The target is the damage-inducible protein DinB from Flavobacteriaceae.

Target sequence: MQNIYRKGAIGALTDEYEKALNELKTLLLKIPNAEFMKIYNKEAEKDFQSIKNIVLHVVRSGYVYANHIRKRFGNSYVVYEIEIDNINQGVLELDKMFDYTVKTFEDKWLLTDDELLNTLIKTSWSTYDLEGIIEHAIVHILRHRLQIEKMINKYQIS

Starting binder sequence: MDKEFIRKSMESFLEKFKKRLKGFKDTESETYKAVKGLVDELEILLKIFEDDDDDKDAKIIRSFH

Predicted starting complex, target first:
């Protein structure tokens, strides 16, 4: 299937987002399903006790970022109840979250640099400009991929 | 193990954010503070690569949403 590059600053960031997600999915597909689901660290925060829980956290966070953007523009948004019971479902839910994120940029692909910078998105934990929250979302995926790779190494998951 | 690839990707984002900061004239604007906050978050996050202290990593995870 041919790669199609998106246009504009949001387009470029969306392509980077997709790349980060594809790399995460590639890592996940190497993990046996039993090890994906297993609780390795009961002392950690609930969201980080298993690889499945970390992936669920990534999916939920992606919807949170998209919904903050939608809300800022007065667009409709949905809060989904998400469950992941195996690796293939985890991959599916990441893909669905990415599709939702792409649809969030409908009619926004051609925003100027000034419009992007001056669109402030306020959350309960921080304030972002529009490019900033998308960049944060990408780094969030990379951070949690690192967390998963550290778990794989620490617990010798094969 | 792609630890160095992930580190380089994050460093690339940090340099991009720092370039955006250099373009600001008004360092008191709400927009400047938002971009500066993102730089600060990423600088803290990159400290994960300096050692293998799980307690320190957990604190960094809690501060990064």
């Amino acid at each position: 299937m041919q790669n199609i590059y998106r246009k504009g600053a949001i387009g470029a960031l969306t392509d980077e987002y997709e790349k980060a997600l594809n790399e995460l999915k590639t890592l996940l597909l190497k993990i046996p399903n039993a090890e994906f689901m297993k609780i390795y660290n009961k002392e950690a925060e609930k969201d980080f006790q298993s690889i499945k829980n970390i992936v669920l956290h990534v999916v939920r966070s992606g919807y949170v970022y998209a919904n903050h953007i939608r809300k800022r523009f007065g667009n409709s948004y949905v809060v989904y109840e998400i469950e992941i019971d195996n690796i293939n479902q985890g991959v599916l839910e990441l893909d669905k979250m990415f599709d939702y994120t792409v649809k969030t940029f409908e009619d926004k692909w051609l925003l100027t640099d000034d419009e992007l910078l001056n669109t402030l998105i306020k959350t309960s934990w921080s304030t972002y400009d529009l490019e900033g929250i998308i960049e944060h979302a990408i780094v969030h995926i990379l951070r949690h991929r690192l967390q998963i790779e550290k778990m794989i190494n620490k617990y010798q998951i094969s | 193990m792609d630890k160095e690839f992930i580190r380089k990707s994050m460093e690339s984002f940090l340099e991009k954010f720092k370039k955006r900061l250099k373009g600001f004239k008004d360092t008191e604007s709400e927009t400047y503070k938002a971009v500066k906050g993102l730089v600060d978050e990423l600088e803290i996050l990159l400290k994960i690569f300096e050692d293998d202290d799980d307690d320190k990593d957990a604190k960094i995870i809690r501060s990064f949403h």

All structures and binding effects described here come from computation, not from measurement.

## Mutant 1: S9L and H65L

What do S9L, in the binder's first helix, and H65L, at its C-terminus, do to the starting design? The mutant is predicted to bind far worse. In the parent, Ser9 only grazes target Leu142, while His65 rests against target Trp125 and makes backbone hydrogen bonds with target Tyr65 and His136. The mutant cannot be placed reliably, so neither substitution can be singled out. The starting design remains the parent.

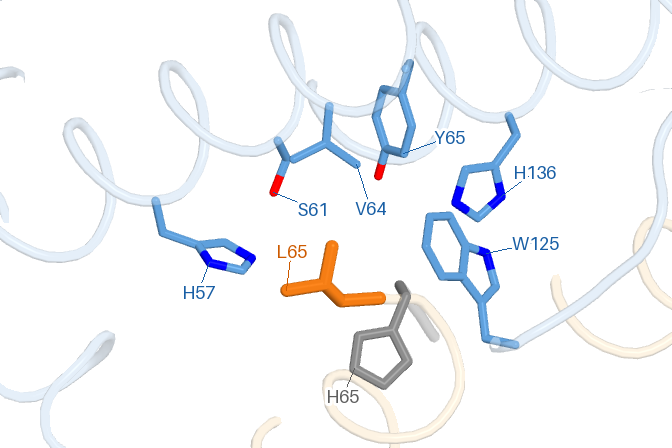
H65L is shown near target Tyr65, Trp125 and His136, with the old side chain gray, the new one orange and target residues blue. Here and below, any dashes link polar atoms that lie close in one sampled model; the text follows the consensus of the predictions, so the two can differ.

## Mutant 2: A34G

How does A34G, which removes a methyl group from helix 2, fare? It is predicted to bind better. Ala34 lies against target Thr127 and Tyr128, which glycine only brushes. The binder shifts, perhaps because it has more room: its Phe17 gains contact with target Val139 and its Arg20 packs against target Glu135, although other helix 1 contacts disappear. A34G is carried forward.

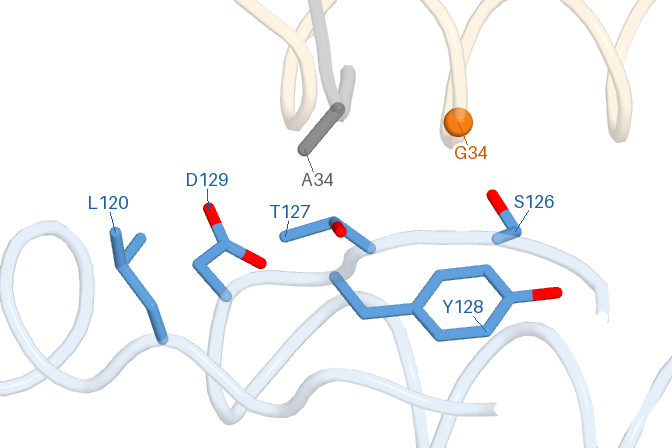
A34G is shown beside target Ser126, Thr127 and Tyr128.

## Mutant 3: D2N and D55S

What happens when D2N, near the N-terminus, and D55S, in helix 3, each remove a negative charge? The mutant is less likely to bind, by the model, and is dropped. Binder position 2 has little target contact either way. Ser55, however, loses the salt bridge Asp55 makes to target Lys154, and binder Asp54 loses its bridge to target Lys150. Weaker charge pairing is a plausible cause, though neither substitution is tested alone.

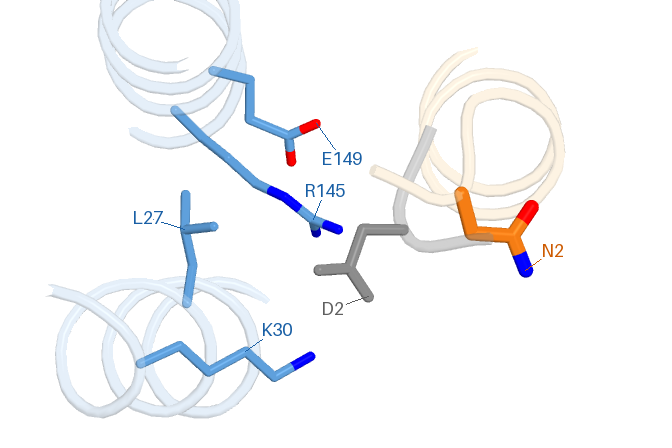
D2N is shown with target Lys30, Arg145 and Glu149.

## Mutant 4: F13D and F24I

How does the binder respond to F13D in helix 1 and F24I in the following loop? The pair is predicted to be very harmful. The parent's Phe13 sits against target Glu16, Ile138 and Leu142, and its Phe24 against target Leu117. The mutant has no dependable modelled position. Aspartate probably suits a hydrophobic patch bordered by glutamate poorly, but F24I may also contribute. Both phenylalanines stay.

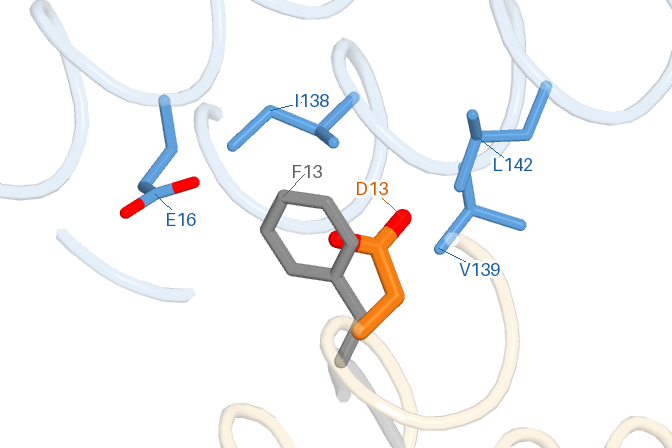
F13D is overlaid on the parent's pose, with target Glu16, Ile138, Val139 and Leu142.

## Mutant 5: R62E

What does reversing a charge in helix 3 with R62E do? The mutant is predicted to bind better and becomes the parent. Arg62 forms a salt bridge with target Glu45, whereas Glu62 puts a like charge beside it. Both side chains touch target Phe48. These contacts do not explain the improvement.

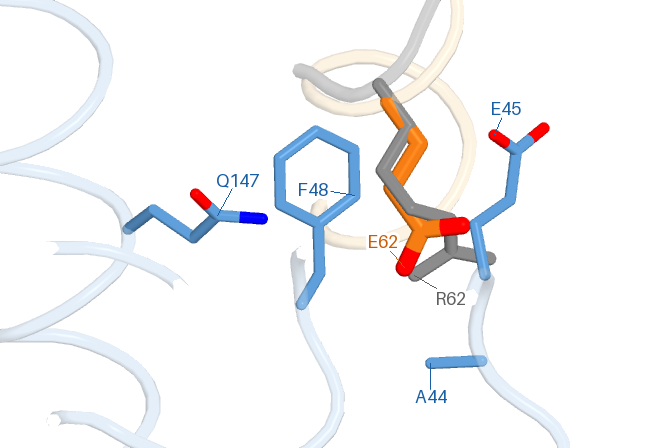
R62E is shown near target Glu45 and Phe48.

## Mutant 6: F5G and D51S

What follows from F5G in helix 1 and D51S in the loop before helix 3? The mutant is more likely to bind, by the model. Phe5 only skims target Arg145, and Asp51 has a backbone hydrogen bond with target Lys150; neither replacement holds a lasting contact. The benefit may be indirect, since binder Ile6, Ser9 and Met10 gain packing against target Glu149, Leu142 and Leu146, respectively. Both substitutions are kept.

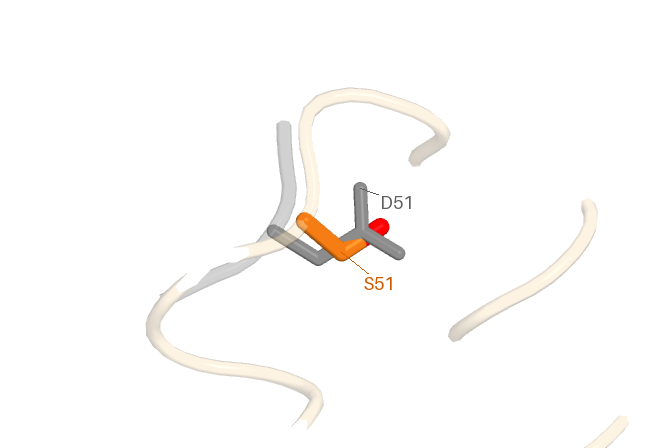
D51S is shown with no target residue close enough to draw.

## Mutant 7: R20V

How does R20V, in helix 1, compare with the parent? It is predicted to bind far worse. Arg20 reaches into an acidic cluster on the target, forming salt bridges with Asp129 and Glu135 and leaning on Glu131. Short, uncharged valine makes none of these contacts, and binder Phe24 also leaves target Leu117. New contacts along helix 2 apparently cannot make up for this, and Arg20 stays.

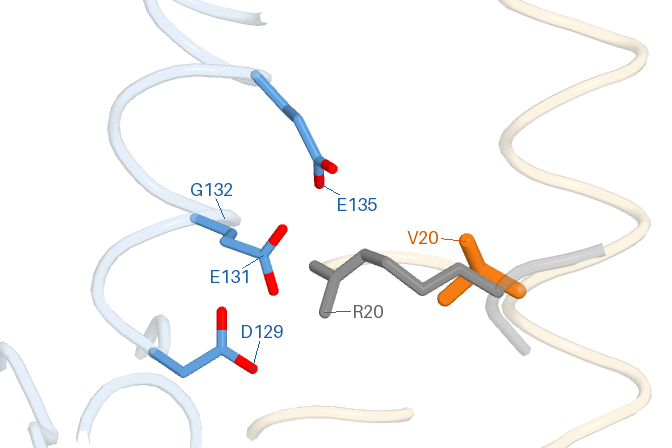
R20V is shown with target Asp129, Glu131 and Glu135.

## Mutant 8: I6W and E62V

What is the effect of I6W in helix 1 together with E62V in helix 3? The combination is predicted to be harmful and is set aside. Like Ile6, Trp6 touches target Arg145 and Leu146, but it loses Glu149. Binder Ser9 and Met10 lose packing too, suggesting that the bulky ring unsettles the helix. Val62 keeps the contact with target Phe48, though this mutant alone cannot separate the two effects.

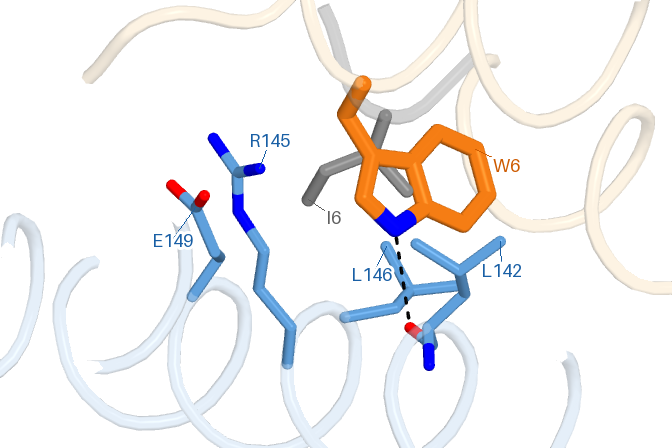
I6W is shown beside target Leu142, Arg145, Leu146 and Glu149.

## Mutant 9: F17L and A58F

What if F17L takes a ring from helix 1 while A58F adds one to helix 3? The pair is predicted to be helpful. Ala58 has no lasting target contact, but Phe58 reaches target Gln147, Lys150 and Met151. Leu17 keeps Phe17's contact with target Glu135 and gives up Val139. Covering the methionine and the lysine's hydrocarbon stem may account for the gain, although A58F is not tested alone. Both pass into the parent.

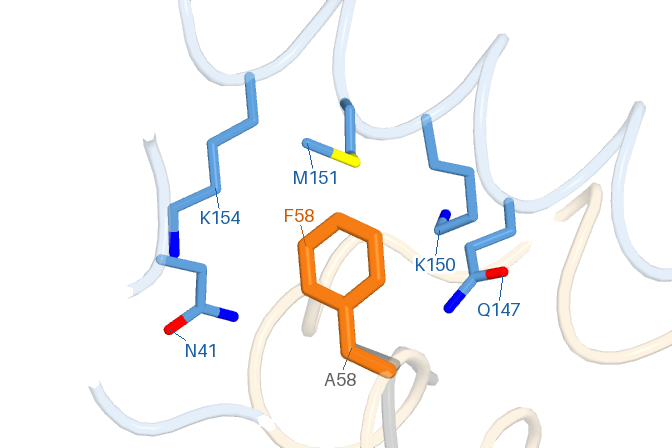
A58F is shown with target Gln147, Lys150 and Met151.

## Mutant 10: M10Q

What does the more polar side chain of M10Q do in helix 1? It is predicted to be harmless, with no clear gain. Met10 touches target Leu142 and Leu146, while glutamine keeps only Leu142. Binder Ile61 picks up target Leu146, which may compensate. The parent retains methionine.

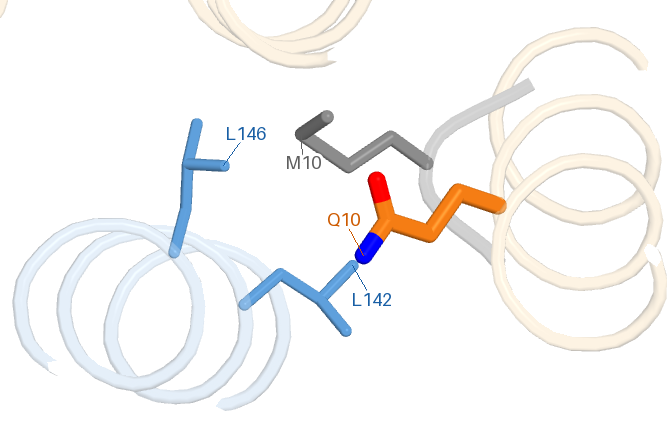
M10Q is shown next to target Leu142 and Leu146.

## Mutant 11: L17M and L45E

How do L17M in helix 1 and L45E in helix 2 fare together? The mutant is predicted to bind worse and is not kept. Met17 adds a contact with target Val139. Glu45 gains a salt bridge to target Arg143 but loses leucine's packing against target Leu146. Stripping water from a charge beside this hydrophobic surface may cost more than the bridge returns, though L17M could share responsibility.

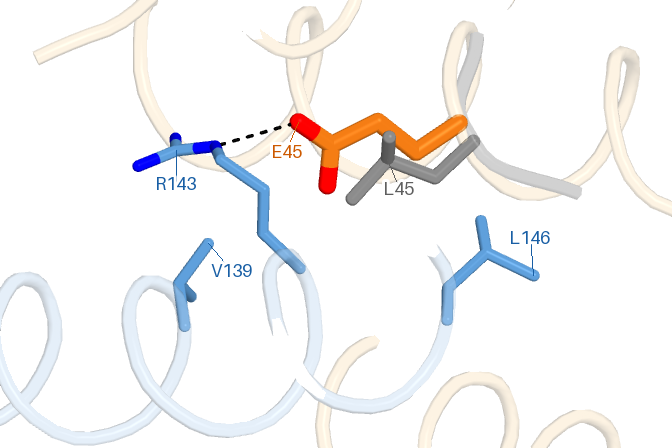
L45E is shown with target Val139, Arg143 and Leu146.

## Mutant 12: M1I and E30Y

What comes of M1I at the N-terminus and E30Y in helix 2? Predicted binding is about the same, so the parent stands. Ile1 touches target Ile152 as methionine does, and Tyr30 touches target Thr127 as glutamate does. Neither contact seems to demand a particular side chain.

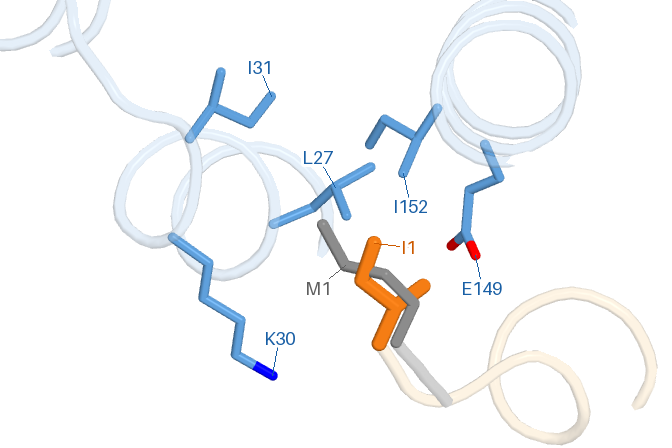
M1I is shown near target Glu149 and Ile152.

## Mutant 13: D54G and E62Q

What happens when D54G and E62Q remove two acids from helix 3? The mutant is about as likely to bind as the parent, by the model, and does not replace it. Gly54 loses the salt bridge to target Lys150, while Gln62 keeps target Phe48 but loses Ala44. Binder Phe58 gains contact with target Lys154, possibly offsetting these losses.

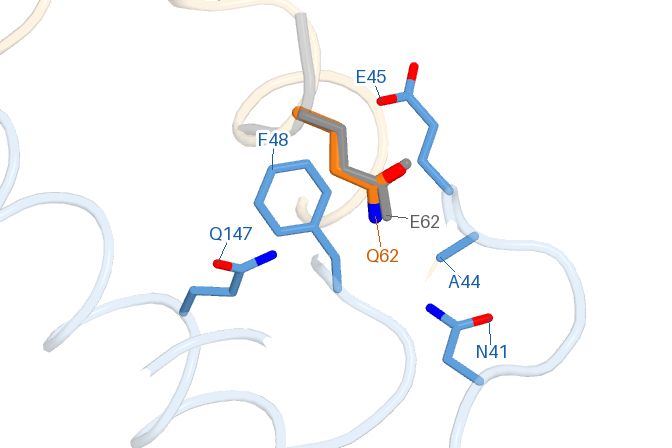
E62Q is shown with target Ala44, Glu45 and Phe48.

## Mutant 14: E62V

What does E62V do on its own? It is predicted to be harmless but no improvement, and Glu62 stays. Valine still rests on target Phe48, so a negative charge appears unnecessary, and the benefit of R62E may come from removing arginine. The result also points to I6W as the liability in mutant 8, although the parent has since changed.

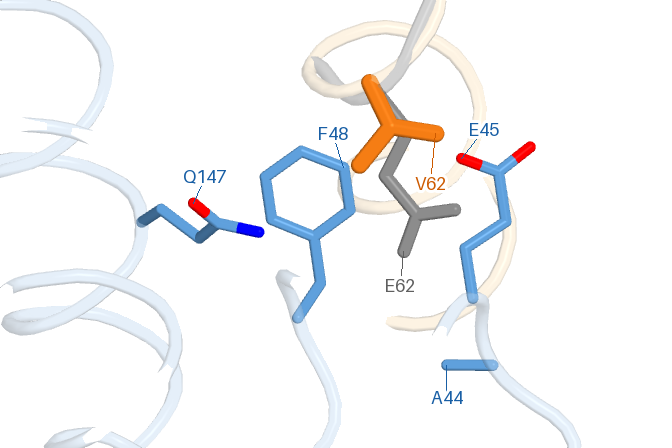
E62V is shown beside target Ala44, Glu45 and Phe48.

## Mutant 15: E30D and D54Y

How does the binder take E30D in helix 2 with D54Y in helix 3? It is predicted to bind about as well as before. Asp30 preserves the contact with target Thr127. Tyr54 exchanges a salt bridge for broader packing along target Lys150, Asn153 and Lys154, perhaps an even trade. Neither substitution is adopted.

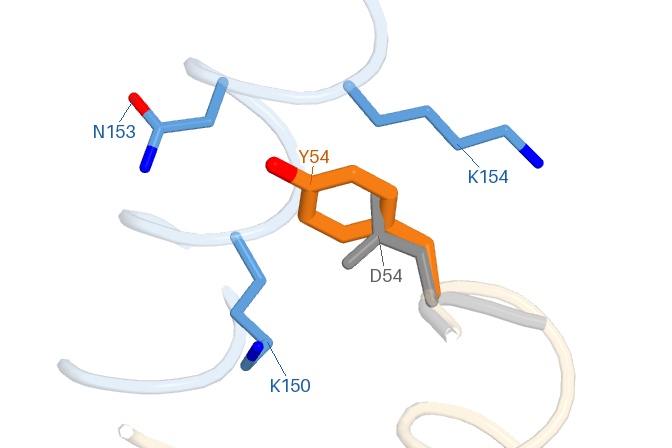
D54Y is shown with target Lys150, Asn153 and Lys154.

## Mutant 16: G5E

What does G5E do by adding an acid to helix 1? It is predicted to make little difference, and the parent is unchanged. Like glycine, Glu5 only grazes target Arg145. The opposite charges form no salt bridge, which may be why nothing is gained.

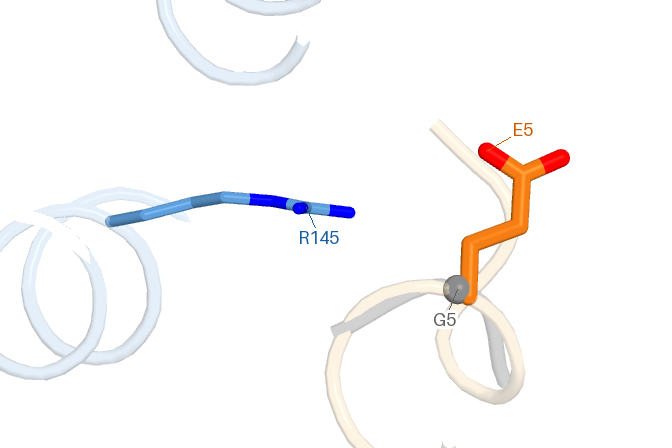
G5E is shown near target Arg145.

## The best design and its interface

The best design carries F5G, F17L, A34G, D51S, A58F and R62E, and is predicted to bind far better than the start.

Final binder sequence: MDKEGIRKSMESFLEKLKKRLKGFKDTESETYKGVKGLVDELEILLKIFESDDDDKDFKIIESFH

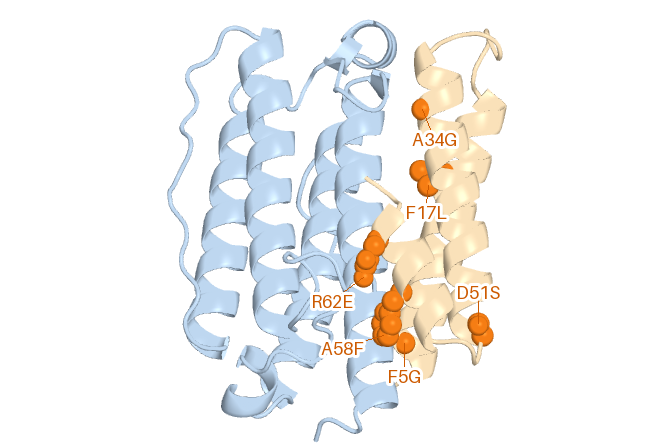
The final complex is shown with the target pale blue, the binder pale orange and the side chains that differ from the start as orange spheres.

The predictions favor a hydrophobic center flanked by complementary charges. The clearest preference is for a long, positive side chain at binder position 20, where arginine meets target Asp129, Glu131 and Glu135. In the center, binder Ile6, Phe13, Leu38, Leu42, Leu45, Ile48 and Phe49 cover target Ile138, Val139, Leu142 and Leu146. Glycine is favored over alanine at binder position 34.

Evidence from paired substitutions is less certain. It favors an acid at binder position 55 facing target Lys154, an aromatic ring at 58 beside target Met151, and keeping binder Phe24 and His65 against target Leu117 and Trp125. Binder positions 1, 10, 30 and 54 tolerate the alternatives tried, 5 accepts glycine or glutamate, and 62 accepts glutamate, glutamine or valine.

In the binder, the predictions argue against valine at 20 and arginine at 62 and, more tentatively, against acids at 13 or 45 and tryptophan at 6. They also caution against choosing a side chain for its salt bridge alone, without weighing the packing it replaces.